Interviewer: The target is a bacterial glycosyltransferase family 1 protein.

Target sequence: MRSAPGGPFTTVMSWKIEPTAPVLGSRIYGGKDVEFLRFLDLPGRTAETLEVALSGNAPRERIAAAGWHVAEARRVSATMDTYRDYILASRGECSIAKNAYVALRSGWFSTRSAAYLACGKPVVVQETGFSAHVPPGPGLHPFSTAEGAVAGLAAIRADYTRASAHARALAETAFEARRVLGRLIADAGL

Starting minibinder: SDLFEEESEKFYSAVSQVLAYFEDPNNPKPDILRFFDDPDVEDMSFDELLDKMEEFFMDLLFNS

A model of the two together, with the target as the first chain:
Amino acid sequence: MRSAPGGPFTTVMSWKIEPTAPVLGSRIYGGKDVEFLRFLDLPGRTAETLEVALSGNAPRERIAAAGWHVAEARRVSATMDTYRDYILASRGECSIAKNAYVALRSGWFSTRSAAYLACGKPVVVQETGFSAHVPPGPGLHPFSTAEGAVAGLAAIRADYTRASAHARALAETAFEARRVLGRLIADAGL
Amino acid sequence: SDLFEEESEKFYSAVSQVLAYFEDPNNPKPDILRFFDDPDVEDMSFDELLDKMEEFFMDLLFNS
């Protein structure tokens, strides 16, 4: 039996591998697959159960062997309603950002993570610069290292009620289209 | 520039409606497929649709 709030920390991702031929023995991959492998051993470093719902041609056996619970993204997110149910069953989110799609450090905060927040679920997510306008706190824990991710998970465990309340508060500010649009116009110099 | 503002507002309105429904399903369920011109979206999971919405906005932001 899992304690209340007892579900795993989850995320949903499409697995894409876009290899690039190295010039000097190095290579650059885009997408979440490259970043995810940097944190592959995270489940062995935390008391929390970590789950990833995958679509695409992911190395599911390797991911499961590292301690991740593996679900199927196209099943858990078949519809808006099944996805909402999946988030509600989750304790929170623990997710890794796309390398190539956020390379400009745009500060983009994923709609997926905002959906967890809207459901009152705290999030532990890889930093992309979003901390400049989406303030960290009990419900939002950016990380740049595995140690940071572990610390965020532990902080949520230590006071889940506070983490959940902060997640809800952030959802209200993160979703204000007029304020966000005004910020983008100002940042673009328009 | 006025087109950029209009398209950006449409994006954030769609996102806000999705998140409002996630917060409380008594709010109207948005018709997210209306956001797209591509018939292939009918076969996408909801997570894939969210990713596609983000891609449209990022393209708008960096190619406007």

Designer: Nothing here is measured in a lab: the structures are computed, and each effect is judged by a predicted score.

Interviewer: What does E5V+S16H+E54L do to the binder?

Designer: Predicted affinity falls sharply, and the binder has no reliable placement. In helix 1, E5 has no lasting contact and S16 only grazes target F175. E54, in helix 3, hydrogen-bonds to target W108. Leucine cannot make that bond, which may contribute.

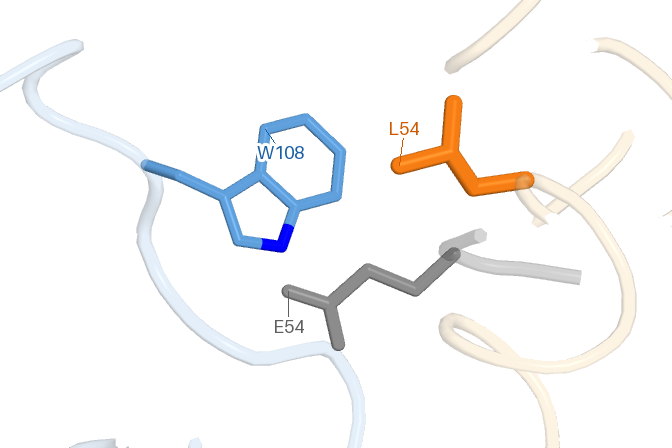
E54L on the parent's pose beside target W108, with old side chains gray, new ones orange and target residues blue. Here and below, any dashes link polar atoms that lie close in one sampled model; some don't hold up in repeat predictions, and the text doesn't count them.

Interviewer: And P25D+S45T+F46W?

Designer: By the score it is far inferior, with no trustworthy pose. Loop residues P25 and S45 rest on target R84 and S77, while F46 fits against target T79, M80 and Y83. Tryptophan may be too large there, though losing proline's rigidity could also matter.

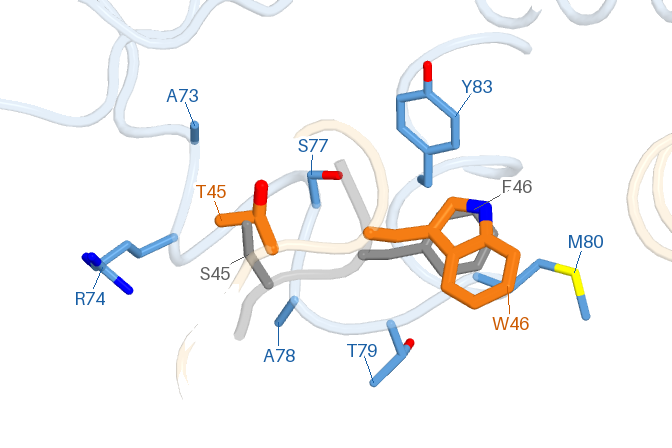
F46W and S45T near target S77, T79, M80 and Y83.

Interviewer: How does F11D+F57T+F62Y fare?

Designer: It is predicted to weaken binding greatly, leaving the pose uncertain. The parent's F11 and F57 lie against target W108, and F62 against target L104. Making all three more polar plausibly costs hydrophobic contact.

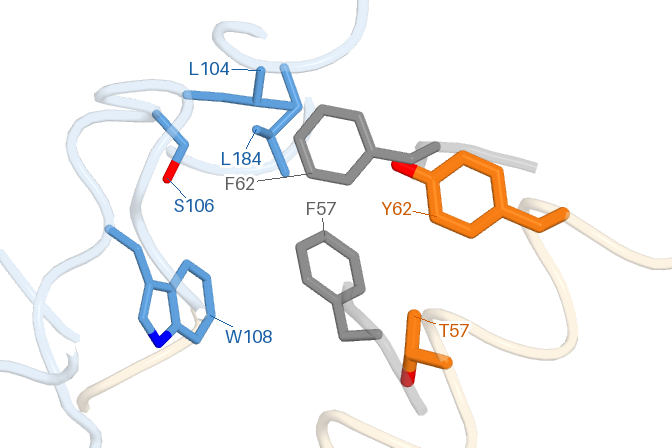
F57T and F62Y on the parent's pose, near target L104 and W108.

Interviewer: What about F22V+D43Y?

Designer: Predicted affinity drops steeply, and no dependable complex emerges. F22, in helix 1, nestles among target M80, Y83, R84, I87, A115 and C119, a largely nonpolar pocket that valine probably underfills. D43, in helix 2, has a backbone hydrogen bond with target R74, so its replacement could contribute.

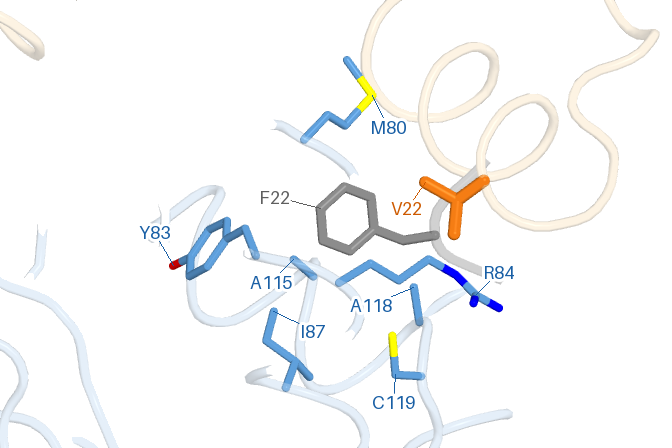
F22V on the parent's pose, among target M80, Y83, I87 and A115.

Interviewer: And F22D+E54A+F57L?

Designer: This is far inferior by the score, without a settled pose. Aspartate would put a charge in F22's pocket, likely a costly burial. The other mutations shorten two side chains that touch target W108.

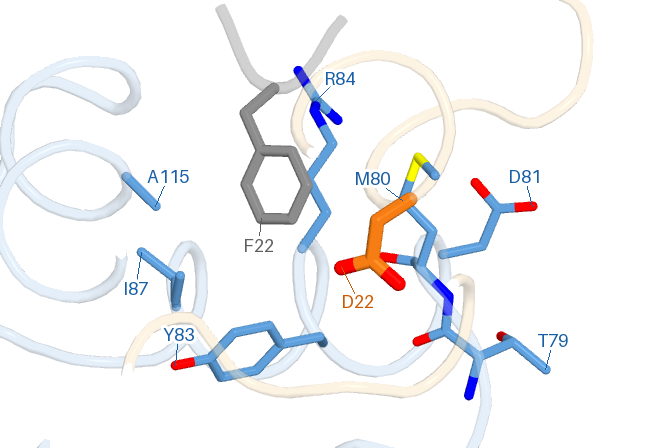
F22D on the parent's pose, near target M80, Y83, R84 and I87.

Interviewer: What comes of L19K+K29G+L50V?

Designer: Predicted affinity plunges, and the placement becomes unreliable. Lysine brings charge to where L19 covers the nonpolar target residues A114, A115 and F175. Glycine removes loop residue K29's salt bridge to target D81, and valine shortens L50's reach toward target T111. Any could be responsible.

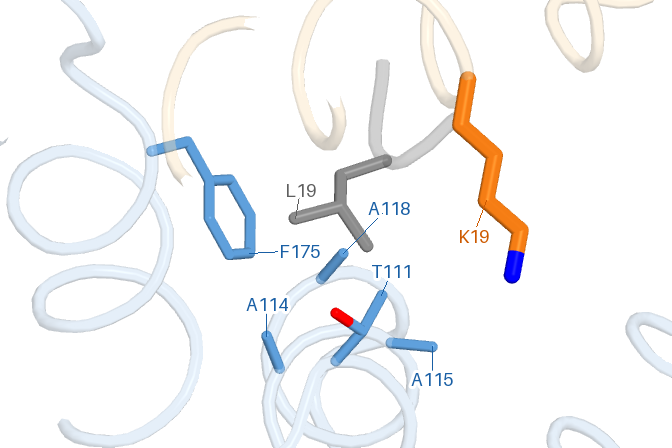
L19K on the parent's pose, facing target A114, A115 and F175.

Interviewer: How about Y21M+K29H?

Designer: The pair is predicted to weaken binding severely, with no credible pose. Y21 and K29 both lean on target M80 and engage target D81, by a hydrogen bond and a salt bridge respectively. Methionine lacks the hydroxyl and histidine is mostly uncharged, so that grip probably loosens.

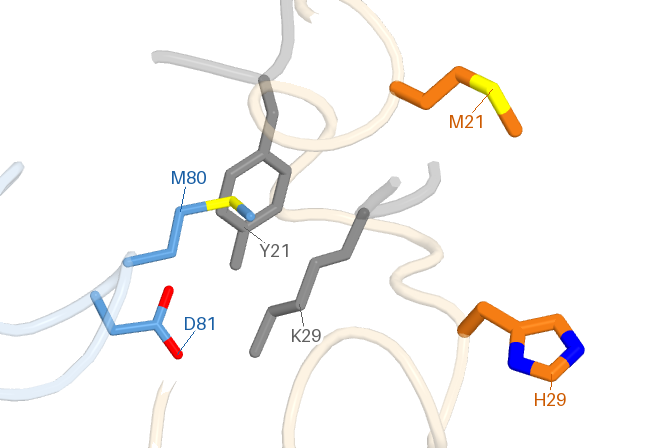
Y21M and K29H on the parent's pose, beside target M80 and D81.

Interviewer: And L19F+Y21H+M44Y?

Designer: The score makes it far inferior, and the pose is unresolved. Phenylalanine may crowd L19's place by target A114 and A115, and histidine may fall short of target D81. Loop residue M44 only brushes target A78. The starting design remains the parent.

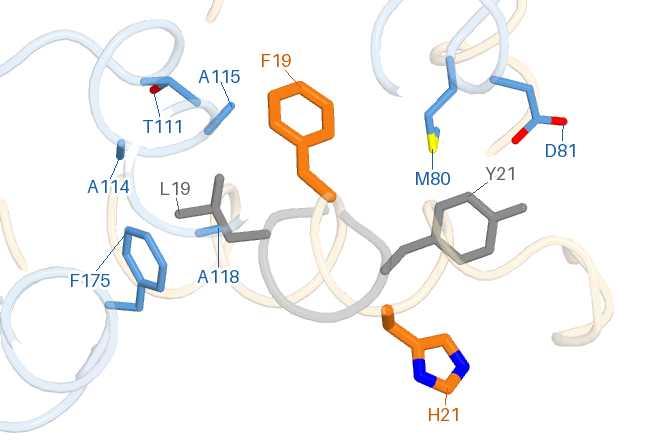
Y21H and L19F on the parent's pose, near target M80, D81, A115 and F175.

Interviewer: What happens with Y12F+D51E+E54D?

Designer: Predicted affinity rises, and this becomes the parent. Y12 only skims target W108, whereas F12 settles against target F175, R178 and R179. The longer E51 forms a salt bridge with target K98 and a hydrogen bond with target S14, despite nearing target E18. D54 trades target W108 for hydrogen bonds to S110 and T111 and a salt bridge to R178.

Binder F11 and F57 also leave W108, with F11 moving to R178, and binder E9 pairs with target R179. The interface seems to resettle, and no single mutation can take the credit.

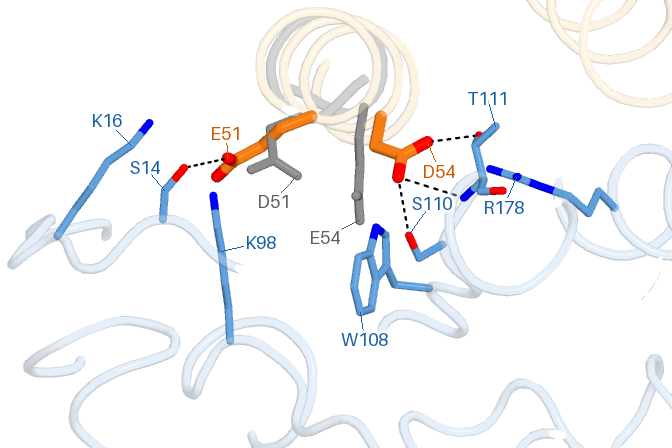
E54D and D51E among target S14, K98, S110, T111 and R178.

Interviewer: What does F22E+F57Y do?

Designer: Predicted affinity falls a long way, and no reliable pose remains. F57 has no lasting target contact in this parent, so suspicion rests on glutamate entering F22's pocket. As with valine and aspartate, losing the large nonpolar ring is the likely problem.

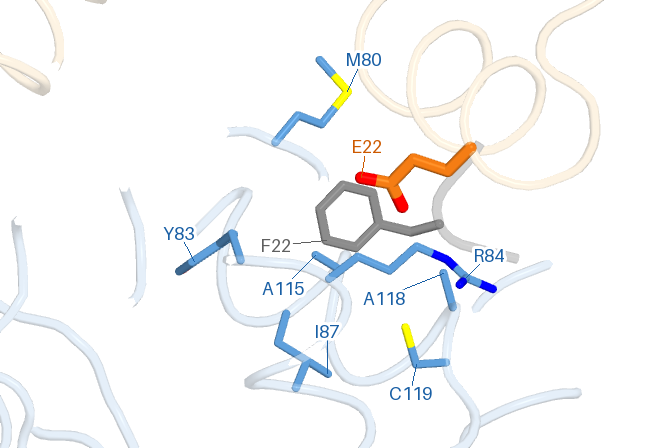
F22E on the parent's pose, among target M80, Y83, I87 and C119.

Interviewer: And F11Y+I32V+F57Y?

Designer: Predicted affinity is essentially unchanged. Y11 keeps the contact with target R178 and adds hydrogen bonds to it and target T111. Loop position 32 still only grazes target M80, and Y57 brushes target W108, R178 and G182. Extra hydrogen bonds need not pay, perhaps because they replace bonds to water. The parent stays.

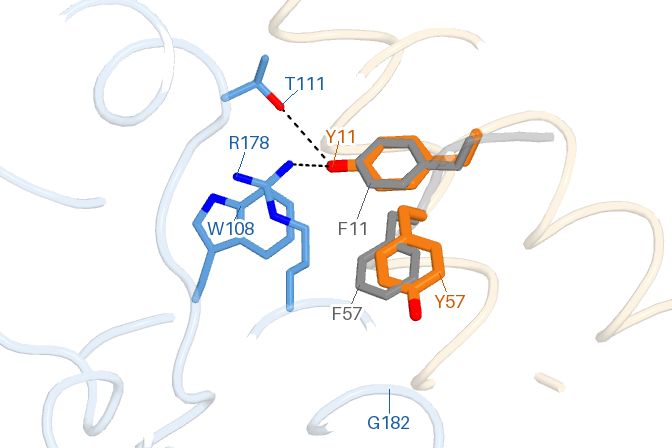
F11Y and F57Y near target W108, T111, R178 and G182.

Interviewer: How does E5Q+S13T+D47L compare?

Designer: It is inferior by the score. Q5 loses E5's salt bridge to target R183, while position 13 stays out of contact. L47, in helix 3, keeps touching target V12 and adds target R112, but binder E51 loses its bridge to target K98. The lost charge pairs may outweigh the new packing.

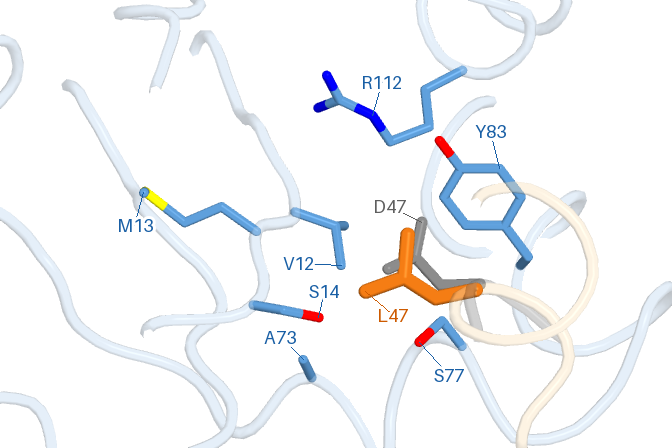
D47L near target V12, S77, Y83 and R112.

Interviewer: What about S45T+F57Y?

Designer: This step is predicted to strengthen binding and becomes the parent. Threonine, with its extra methyl, touches target R74 as well as S77. Binder E48 exchanges its salt bridge to R74 for hydrogen bonds to target S14 and S55, and E51 gives up S14 while gaining a bridge to target K32. Y57 only skims target R178 and G182, so T45 seems the likelier contributor, though neither is tested alone.

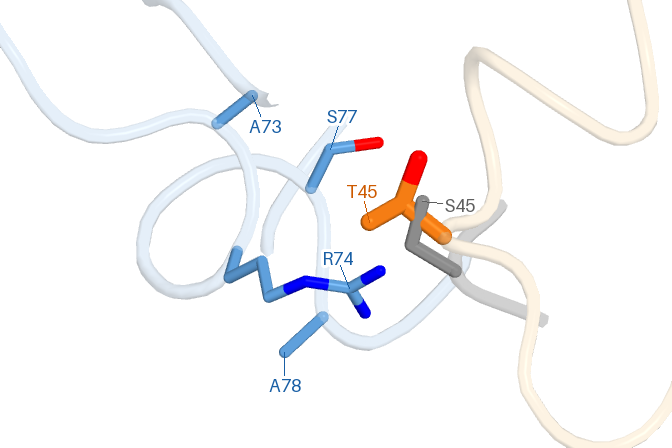
S45T beside target R74, S77 and A78.

Interviewer: And M58L+F62A?

Designer: The score puts it level with the parent, which stays. L58 retains methionine's contacts with target Y101 and W108 and adds target V23. A62 touches V23 instead of target I185. This end of helix 3 appears forgiving.

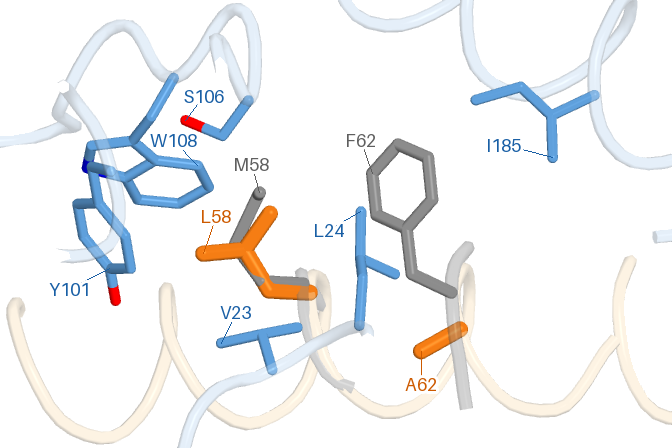
M58L and F62A near target V23, Y101, W108 and I185.

Interviewer: What follows from F46Y+L61F?

Designer: Predicted affinity falls sharply. Yet Y46 still lies against target T79, M80 and Y83, and F61 keeps leucine's partners, target G182 and I185. One hydrogen bond to target S77 goes, as does binder V15's contact with target T111. Crowding is possible, but the contacts hardly explain so large a drop.

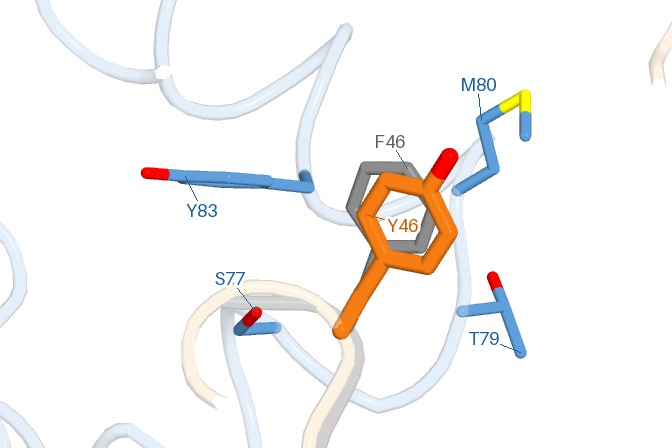
F46Y beside target S77, T79, M80 and Y83.

Interviewer: How does E23R+M44D+M58L do?

Designer: Predicted affinity holds about steady, so the parent stays. R23 turns a like-charge encounter with target E172 into a salt bridge, perhaps too exposed to count for much. Position 44 remains out of contact, and L58 keeps target Y101 and W108. Binder E48 loses its bond to target S14, which could offset a gain.

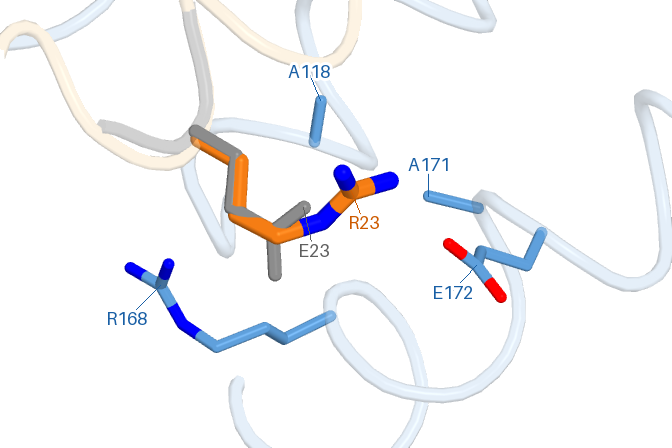
E23R near target R168 and E172.

Interviewer: And T45S+D47L+E55D?

Designer: These are predicted to weaken binding. S45 touches target A78 in place of R74 and S77. L47 packs against target V12 and M13 but cannot keep aspartate's hydrogen bond to target Y83. Binder E48 returns to R74, abandoning target S14 and S55. D55 preserves the bridge to target K98 and adds a hydrogen bond to target Y101. Both steps containing D47L score lower, hinting that leucine disturbs this polar network.

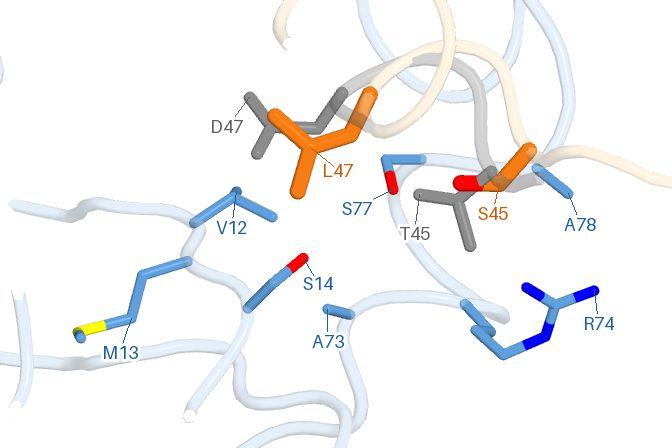
D47L and T45S near target V12, M13, R74 and S77.

Interviewer: Which design is best overall?

Designer: The one carrying Y12F+S45T+D51E+E54D+F57Y. It is far superior to the start by the score, and its interface is predicted with confidence.

Final sequence: SDLFEEESEKFFSAVSQVLAYFEDPNNPKPDILRFFDDPDVEDMTFDELLEKMDEFYMDLLFNS

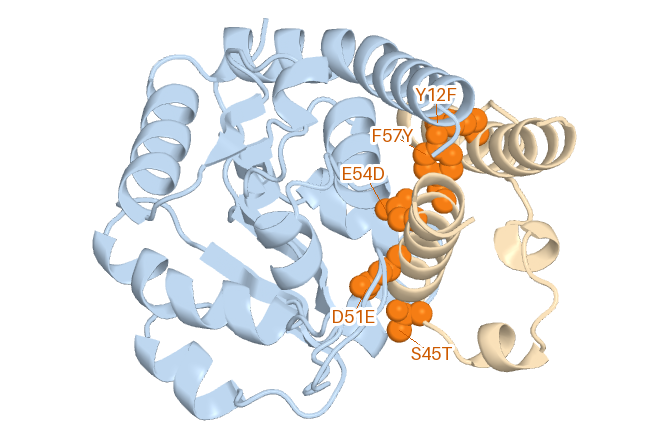
The final complex, with the target pale blue, the binder pale orange and side chains that differ from the start as orange spheres.

Interviewer: What does this target want from a binder?

Designer: With the caution that mutations always come in groups, the predictions favor a hydrophobic core: binder F22 in the pocket around target Y83 and I87, F46 against M80 and Y83, L19 over A114 and A115, and F12 against F175 and R178.

Around that core they favor polar groups of the right length: binder Y21 and K29 at target D81, D47 at Y83, E48 at S14 and S55, E51 at K32 and K98, and D54 at T111 and R178. Threonine seems to suit loop position 45, while binder positions 11, 58 and 62 allow some latitude.

They disfavor designs with a small or charged residue at binder position 22, lysine or phenylalanine at 19, a bulkier ring at 46, leucine at 47, or a weakened hold on target D81.